Mutating a minibinder against a GntR family regulator

The target is a GntR family transcriptional regulator from a Saprospiraceae bacterium.

Target sequence: MEFKKSLSIFEQIGMSVQENIINESWKEGDRIPSVREFATNVQVNPNTVMRSYTLLQDMGILENRRGIGFFVANGARSRSIQSRKDQFAEEFLPELFKAIDQLGIGWDELKAYYFHWKNKNNHETQQ

Starting binder: DEEEEKEFKAFLEGLNAEELIDQILDLKAELNYLEKEVKENGGDGKKYYENRADEVRENIATAKIYLIKRLKEQ

Co-folded model of the target and the binder:
């Protein structure tokens, strides 16, 4: 069984933009870094950044105001969250389901694992 | 269209000389991408990128006019 394949730089740029929108570092209506600024900050070819921004525009996550720059589109956060949920369900959940079937983990045991993890993270974030 | 052009010119009016230089550099990076796409595409795709490149060239020319005005006012 493979780990998740290494994503292309183009895909990783798109994920990074969506993460900033989801965590509200970039709010809807905000101007985001220019292609040139972003490319400089992450040390990639500006054309790769432009491809990522163009795809995100096609997805309704970014809006280009020509001559000015790219902006977080209205509804972008909701669309970005849904995109991440769809990816989670398609790419991660099947591997999870295979593993719990192979190990004979039932729903009650899985629930217990979840609450243990959740309690541990709450205490560790305090410490 | 006329609304987009009005918005663009209002945006440029609010920029100082340094910001105008940065905007022109950003537009040139966009143009470089579009010119590459023109070479890589044919048919309707080529025409799409050509039209986008022409628009960006016009925007660069406009931004340069604002830069020259700003420098003369300094």

All structures and binding effects here are computed predictions, not experimental measurements.

Does Leu27Tyr + Glu30Arg + Asn32Arg hurt binding?

Prediction: Yes, badly, and no reliable pose emerges. In the starting design, the current lead, binder helix 2 sets Leu27 against target Gly67 and Glu30 against Met50, while Asn32 grazes Asn47. Added positive charge may suit this arginine-rich site poorly, though no mutation can be singled out.

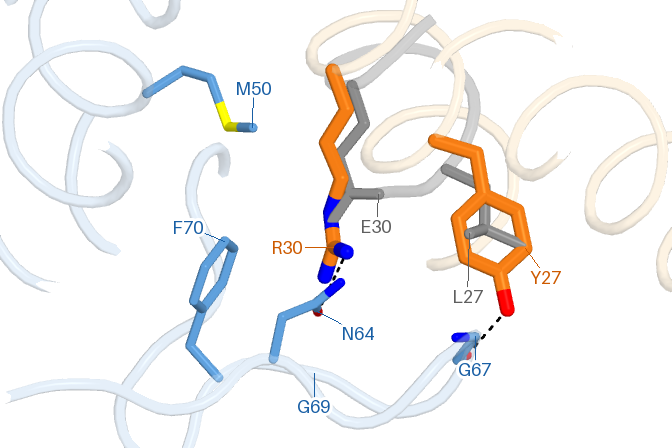
Glu30Arg and Leu27Tyr near target Met50, Asn64, Gly67, Gly69 and Phe70, with old side chains gray, new ones orange and target residues blue. Each close-up shows one of several predicted models, with close polar atoms joined by dashes; the text follows the consensus of the predictions, so the two can differ.

Does the binder bind the target better with Leu27Phe + Arg52Lys?

Prediction: No, far worse, with no dependable placement. Lysine keeps the positive charge that binder helix 3 holds near target Arg66. Leu27 lies against target Gly67, where a ring might crowd the backbone, as tyrosine might have.

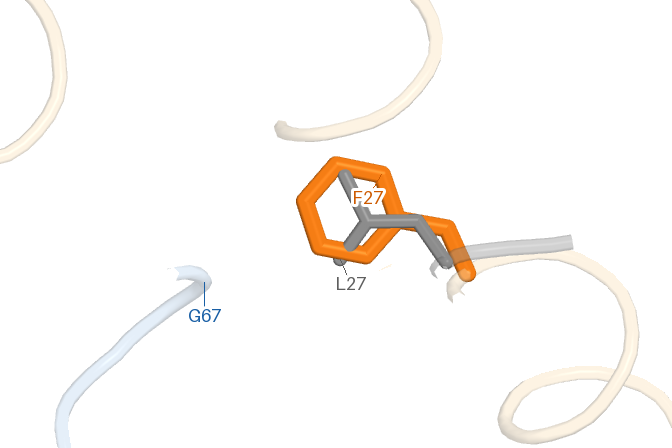
Leu27Phe beside target Gly67.

Does Glu7Leu + Leu25His strengthen or weaken the complex?

Prediction: It weakens it greatly, leaving the pose uncertain. Glu7, in binder helix 1, forms a salt bridge with target Arg65 and touches Ile68, while binder Leu25 rests on target Arg36. Leucine cannot form that bridge, and histidine makes a greasy contact more polar; either could matter.

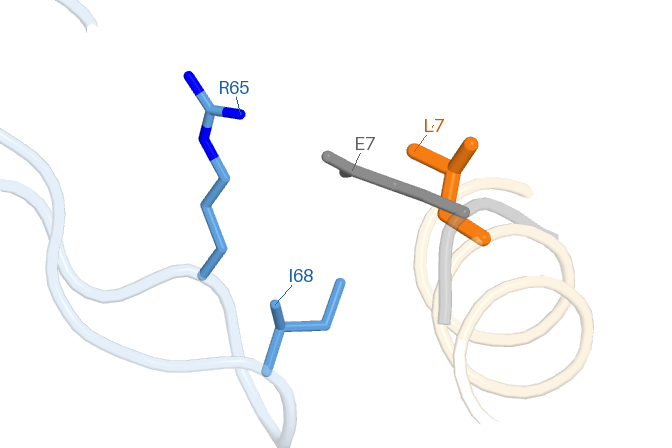
Glu7Leu with target Arg65 and Ile68.

Tighter or looser binding after Asn59Val?

Prediction: Much looser, with no trustworthy pose. Asn59, in binder helix 3, only brushes target Arg66 and Gly67, which hardly explains the loss. Valine's branched, nonpolar side chain may suit the helix or the neighboring polar loop poorly.

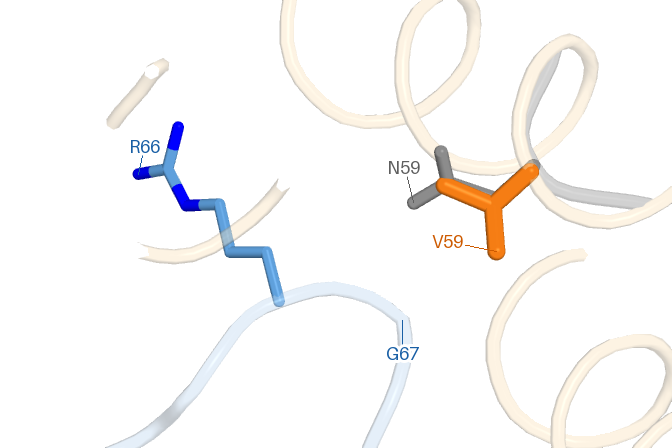
Asn59Val laid onto the earlier pose, near target Arg66 and Gly67.

Does Leu20Ile hurt binding?

Prediction: No, binding is essentially unchanged. Neither side chain at this helix 2 position keeps contact with the target. Binder Glu4 gains a salt bridge with target Arg66, without evident benefit, and the starting design remains the current lead.

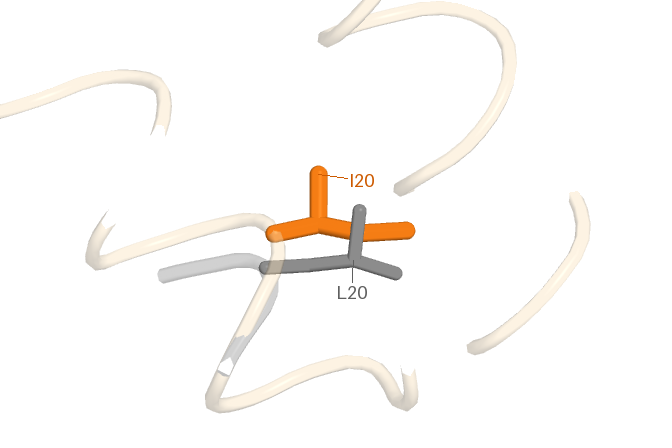
Leu20Ile, with no target residue close enough to draw.

Is binding better with Glu7Trp + Asn32Gln?

Prediction: No, much worse, and the binder finds no settled position. Tryptophan, like leucine, removes the charge that binder Glu7 pairs with target Arg65. Glutamine lengthens a side chain that only skims target Asn47, and its share of the loss is unknown.

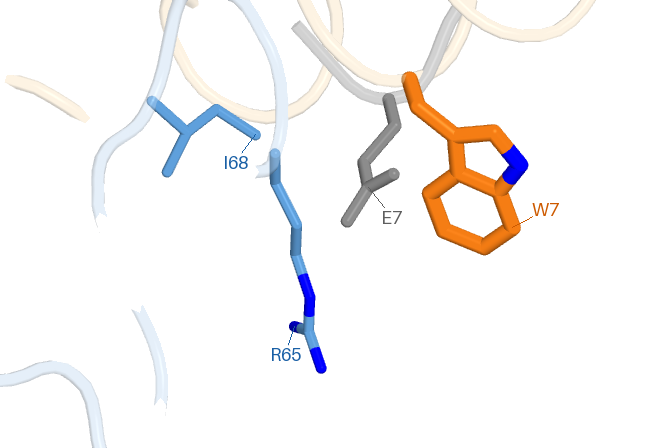
Glu7Trp with target Arg65 and Ile68.

Does Glu7Asn + Leu27Arg + Glu55Asp strengthen or weaken the complex?

Prediction: It weakens it sharply, and no credible pose remains. Binder position 7 loses its charge, a long cation replaces the leucine against target Gly67, and the acid paired with target Arg66 is shortened. Any of these could contribute.

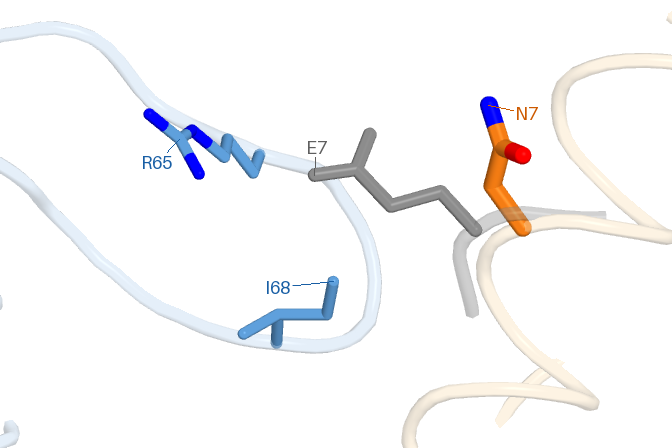
Glu7Asn laid onto the earlier pose, with target Arg65 and Ile68.

Tighter or looser after Glu7Gln + Gln23Trp?

Prediction: Far looser, without a reliable placement. Gln23, in binder helix 2, hydrogen-bonds to target Arg31 and the backbone of Gly67 and Ile68, a network tryptophan is unlikely to reproduce. Binder position 7 is again neutral, though that change is never tested alone.

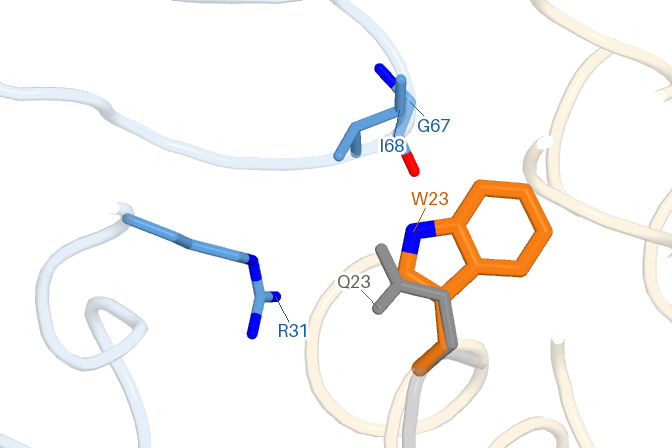
Gln23Trp laid onto the earlier pose, with target Arg31, Gly67 and Ile68.

Does Lys36Thr hurt binding?

Prediction: No, it helps. Lys36, in binder helix 2, scarcely reaches target Asn47, whereas threonine hydrogen-bonds to it. A short hydroxyl side chain probably meets that amide more readily than a long, flexible lysine. This variant becomes the current lead.

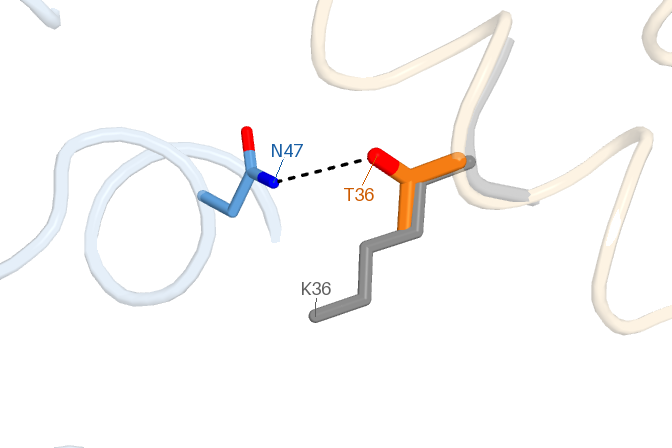
Lys36Thr beside target Asn47.

Does the new lead bind better with Asn59Val?

Prediction: No, far worse, again with an unresolved pose. Binder Asn59 still only grazes target Arg66 and Gly67. The same loss in both backgrounds suggests that it matters more than its contacts imply.

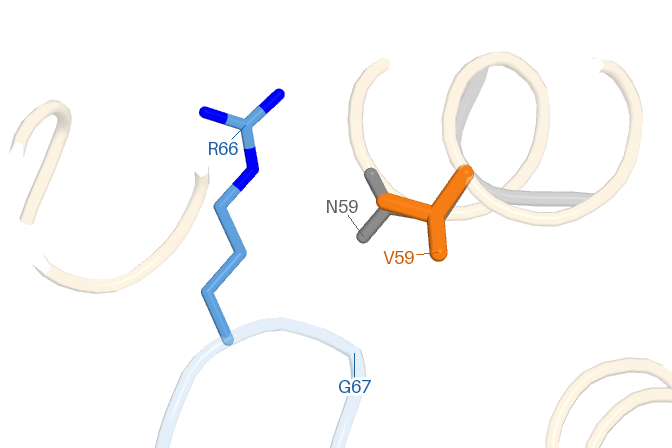
Asn59Val laid onto the earlier design's pose, beside target Arg66 and Gly67.

Does Val38Ala strengthen or weaken the complex?

Prediction: Neither. This position in binder helix 2 has no lasting target contact as valine or alanine, which probably explains its tolerance. The current lead keeps valine.

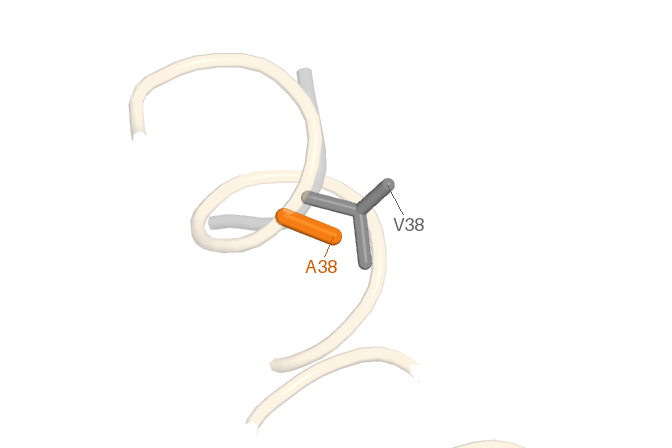
Val38Ala, with no target residue near enough to show.

Tighter or looser after Glu5Ile + Arg52Gln?

Prediction: Tighter. In binder helix 1, Glu5 has no steady target contact, but isoleucine packs against target Arg66. That arginine also gains packing from binder Glu55 and a salt bridge from Glu58. Binder position 52 holds no steady contact in the current lead or the variant, although removing its positive charge may ease Arg66's approach. The credit cannot be divided, and both mutations are carried forward.

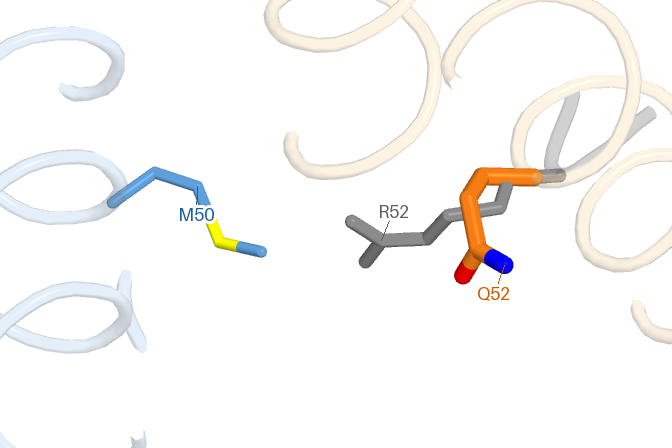
Arg52Gln with target Met50.

Does Phe8His + Asp22Asn + Asn59Val hurt binding?

Prediction: Yes, severely. Binder Phe8 lies on target Gly67; histidine instead hydrogen-bonds to the Arg66 backbone and touches Ile68. Asn22 turns a salt bridge with target Arg36 into a hydrogen bond, and Val59 replaces the current lead's hydrogen bond to Arg66 with packing.

Elsewhere, binder Phe11 reaches target Gly67 and Glu30 reaches Asn64 and Arg66, but binder Glu4 and Ile5 leave Arg66, and Gln23 loses Arg31. The interface appears to shift, with Asn59Val a suspect given its earlier results.

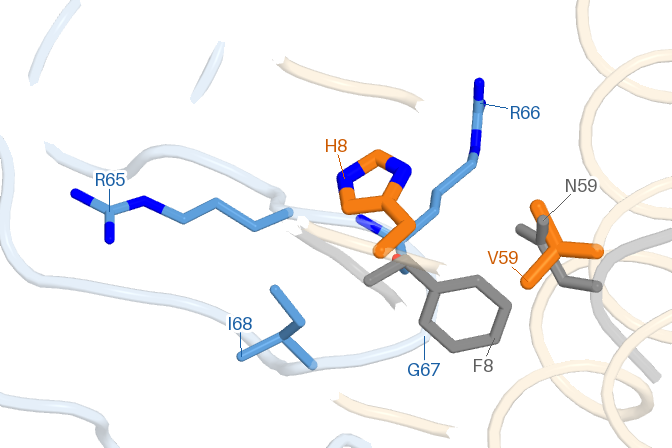
Phe8His and Asn59Val with target Arg65, Arg66, Gly67 and Ile68.

Does the binder bind better with Phe11Leu + Gln23Leu?

Prediction: No, much worse, and its position becomes uncertain. Leucine offers target Ile68 less surface than binder Phe11 does. At binder position 23, it cannot make glutamine's hydrogen bonds to target Arg31 and the loop backbone. As with tryptophan, losing that network is a plausible cause, though not an isolated one.

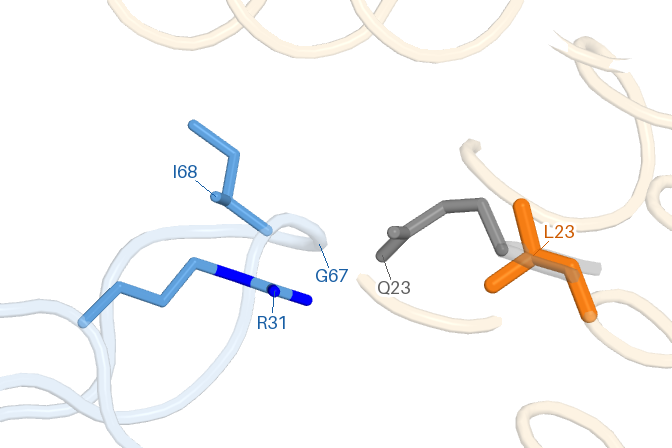
Gln23Leu with target Arg31, Gly67 and Ile68.

Does Phe8Glu + Asp26His + Tyr33Thr strengthen or weaken the complex?

Prediction: It weakens it greatly, with no convincing pose. Binder Phe8 covers target Gly67, Asp26 hydrogen-bonds to Ser34 and pairs with Arg36, and Tyr33 lies across Asn47, Met50 and Arg51. Losing the rings and that acid together probably strips too much from the interface.

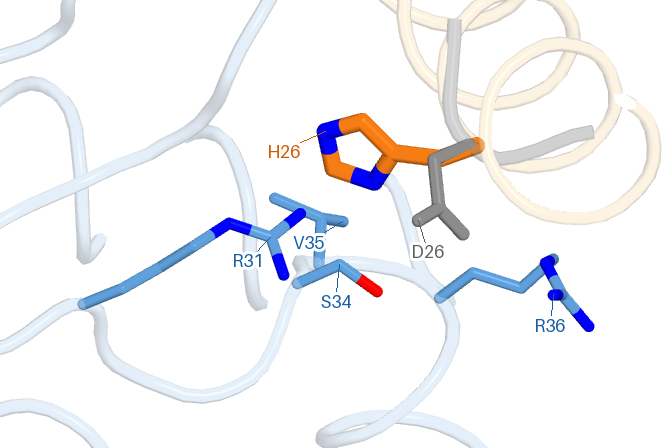
Asp26His laid onto the earlier pose, with target Arg31, Ser34, Val35 and Arg36.

Tighter or looser after Leu20Ile + Asp22Asn + Leu34Tyr?

Prediction: Tighter, and all three are kept. In binder helix 2, Leu34 has no steady target contact, but the longer tyrosine packs against target Met50, whose sulfur-containing side chain suits aromatic partners. Asn22 holds target Arg36 by a hydrogen bond instead of a salt bridge, and position 20 still makes no steady contact. Tyr34 is a plausible source of the gain, but this step does not isolate it.

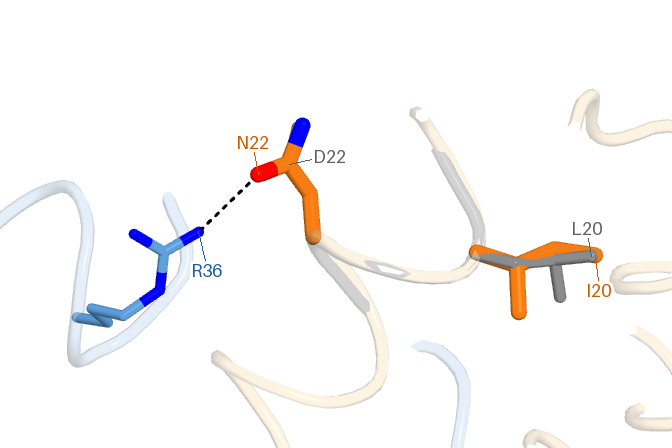
Asp22Asn and Leu20Ile, with target Arg36.

The best design overall carries Glu5Ile + Leu20Ile + Asp22Asn + Leu34Tyr + Lys36Thr + Arg52Gln. It is predicted to bind far better than the starting design, with a confidently modelled interface.

Final binder: DEEEIKEFKAFLEGLNAEEIINQILDLKAELNYYETEVKENGGDGKKYYENQADEVRENIATAKIYLIKRLKEQ

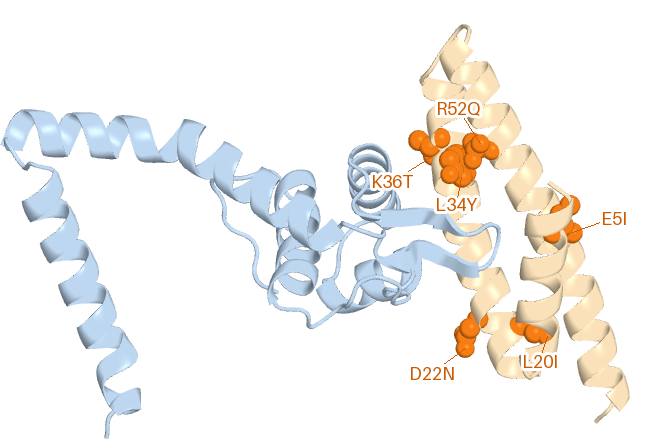
The final complex, with the target pale blue, the binder pale orange and the mutated side chains as orange spheres.

What does this target want from a binder?

The predictions favor polar partners along binder helix 2: Gln23 for target Arg31 and the loop backbone, Asp26 for Ser34 and Arg36, and Asn22, or the original aspartate, for Arg36. Target Asn47 takes hydrogen bonds from binder Asn32 and Thr36, and threonine there is the only gain shown by a lone mutation.

They also favor nonpolar cover, with binder Phe8, Phe11 and Leu27 over target Gly67 and Ile68, Leu25 against Arg36, and Tyr33 and Tyr34 beside Glu30 on Met50. Target Arg66 is surrounded by packing from binder Glu4, Ile5 and Glu55, the charge of Glu58 and the amide of Asn59.

The clearest thing to avoid is valine at binder position 59. Larger residues at 27, replacements for Gln23 or Phe8, and added positive charge also accompany large predicted losses, though only in combinations. So does replacing Glu7, even though the final model keeps only its packing on target Ile68.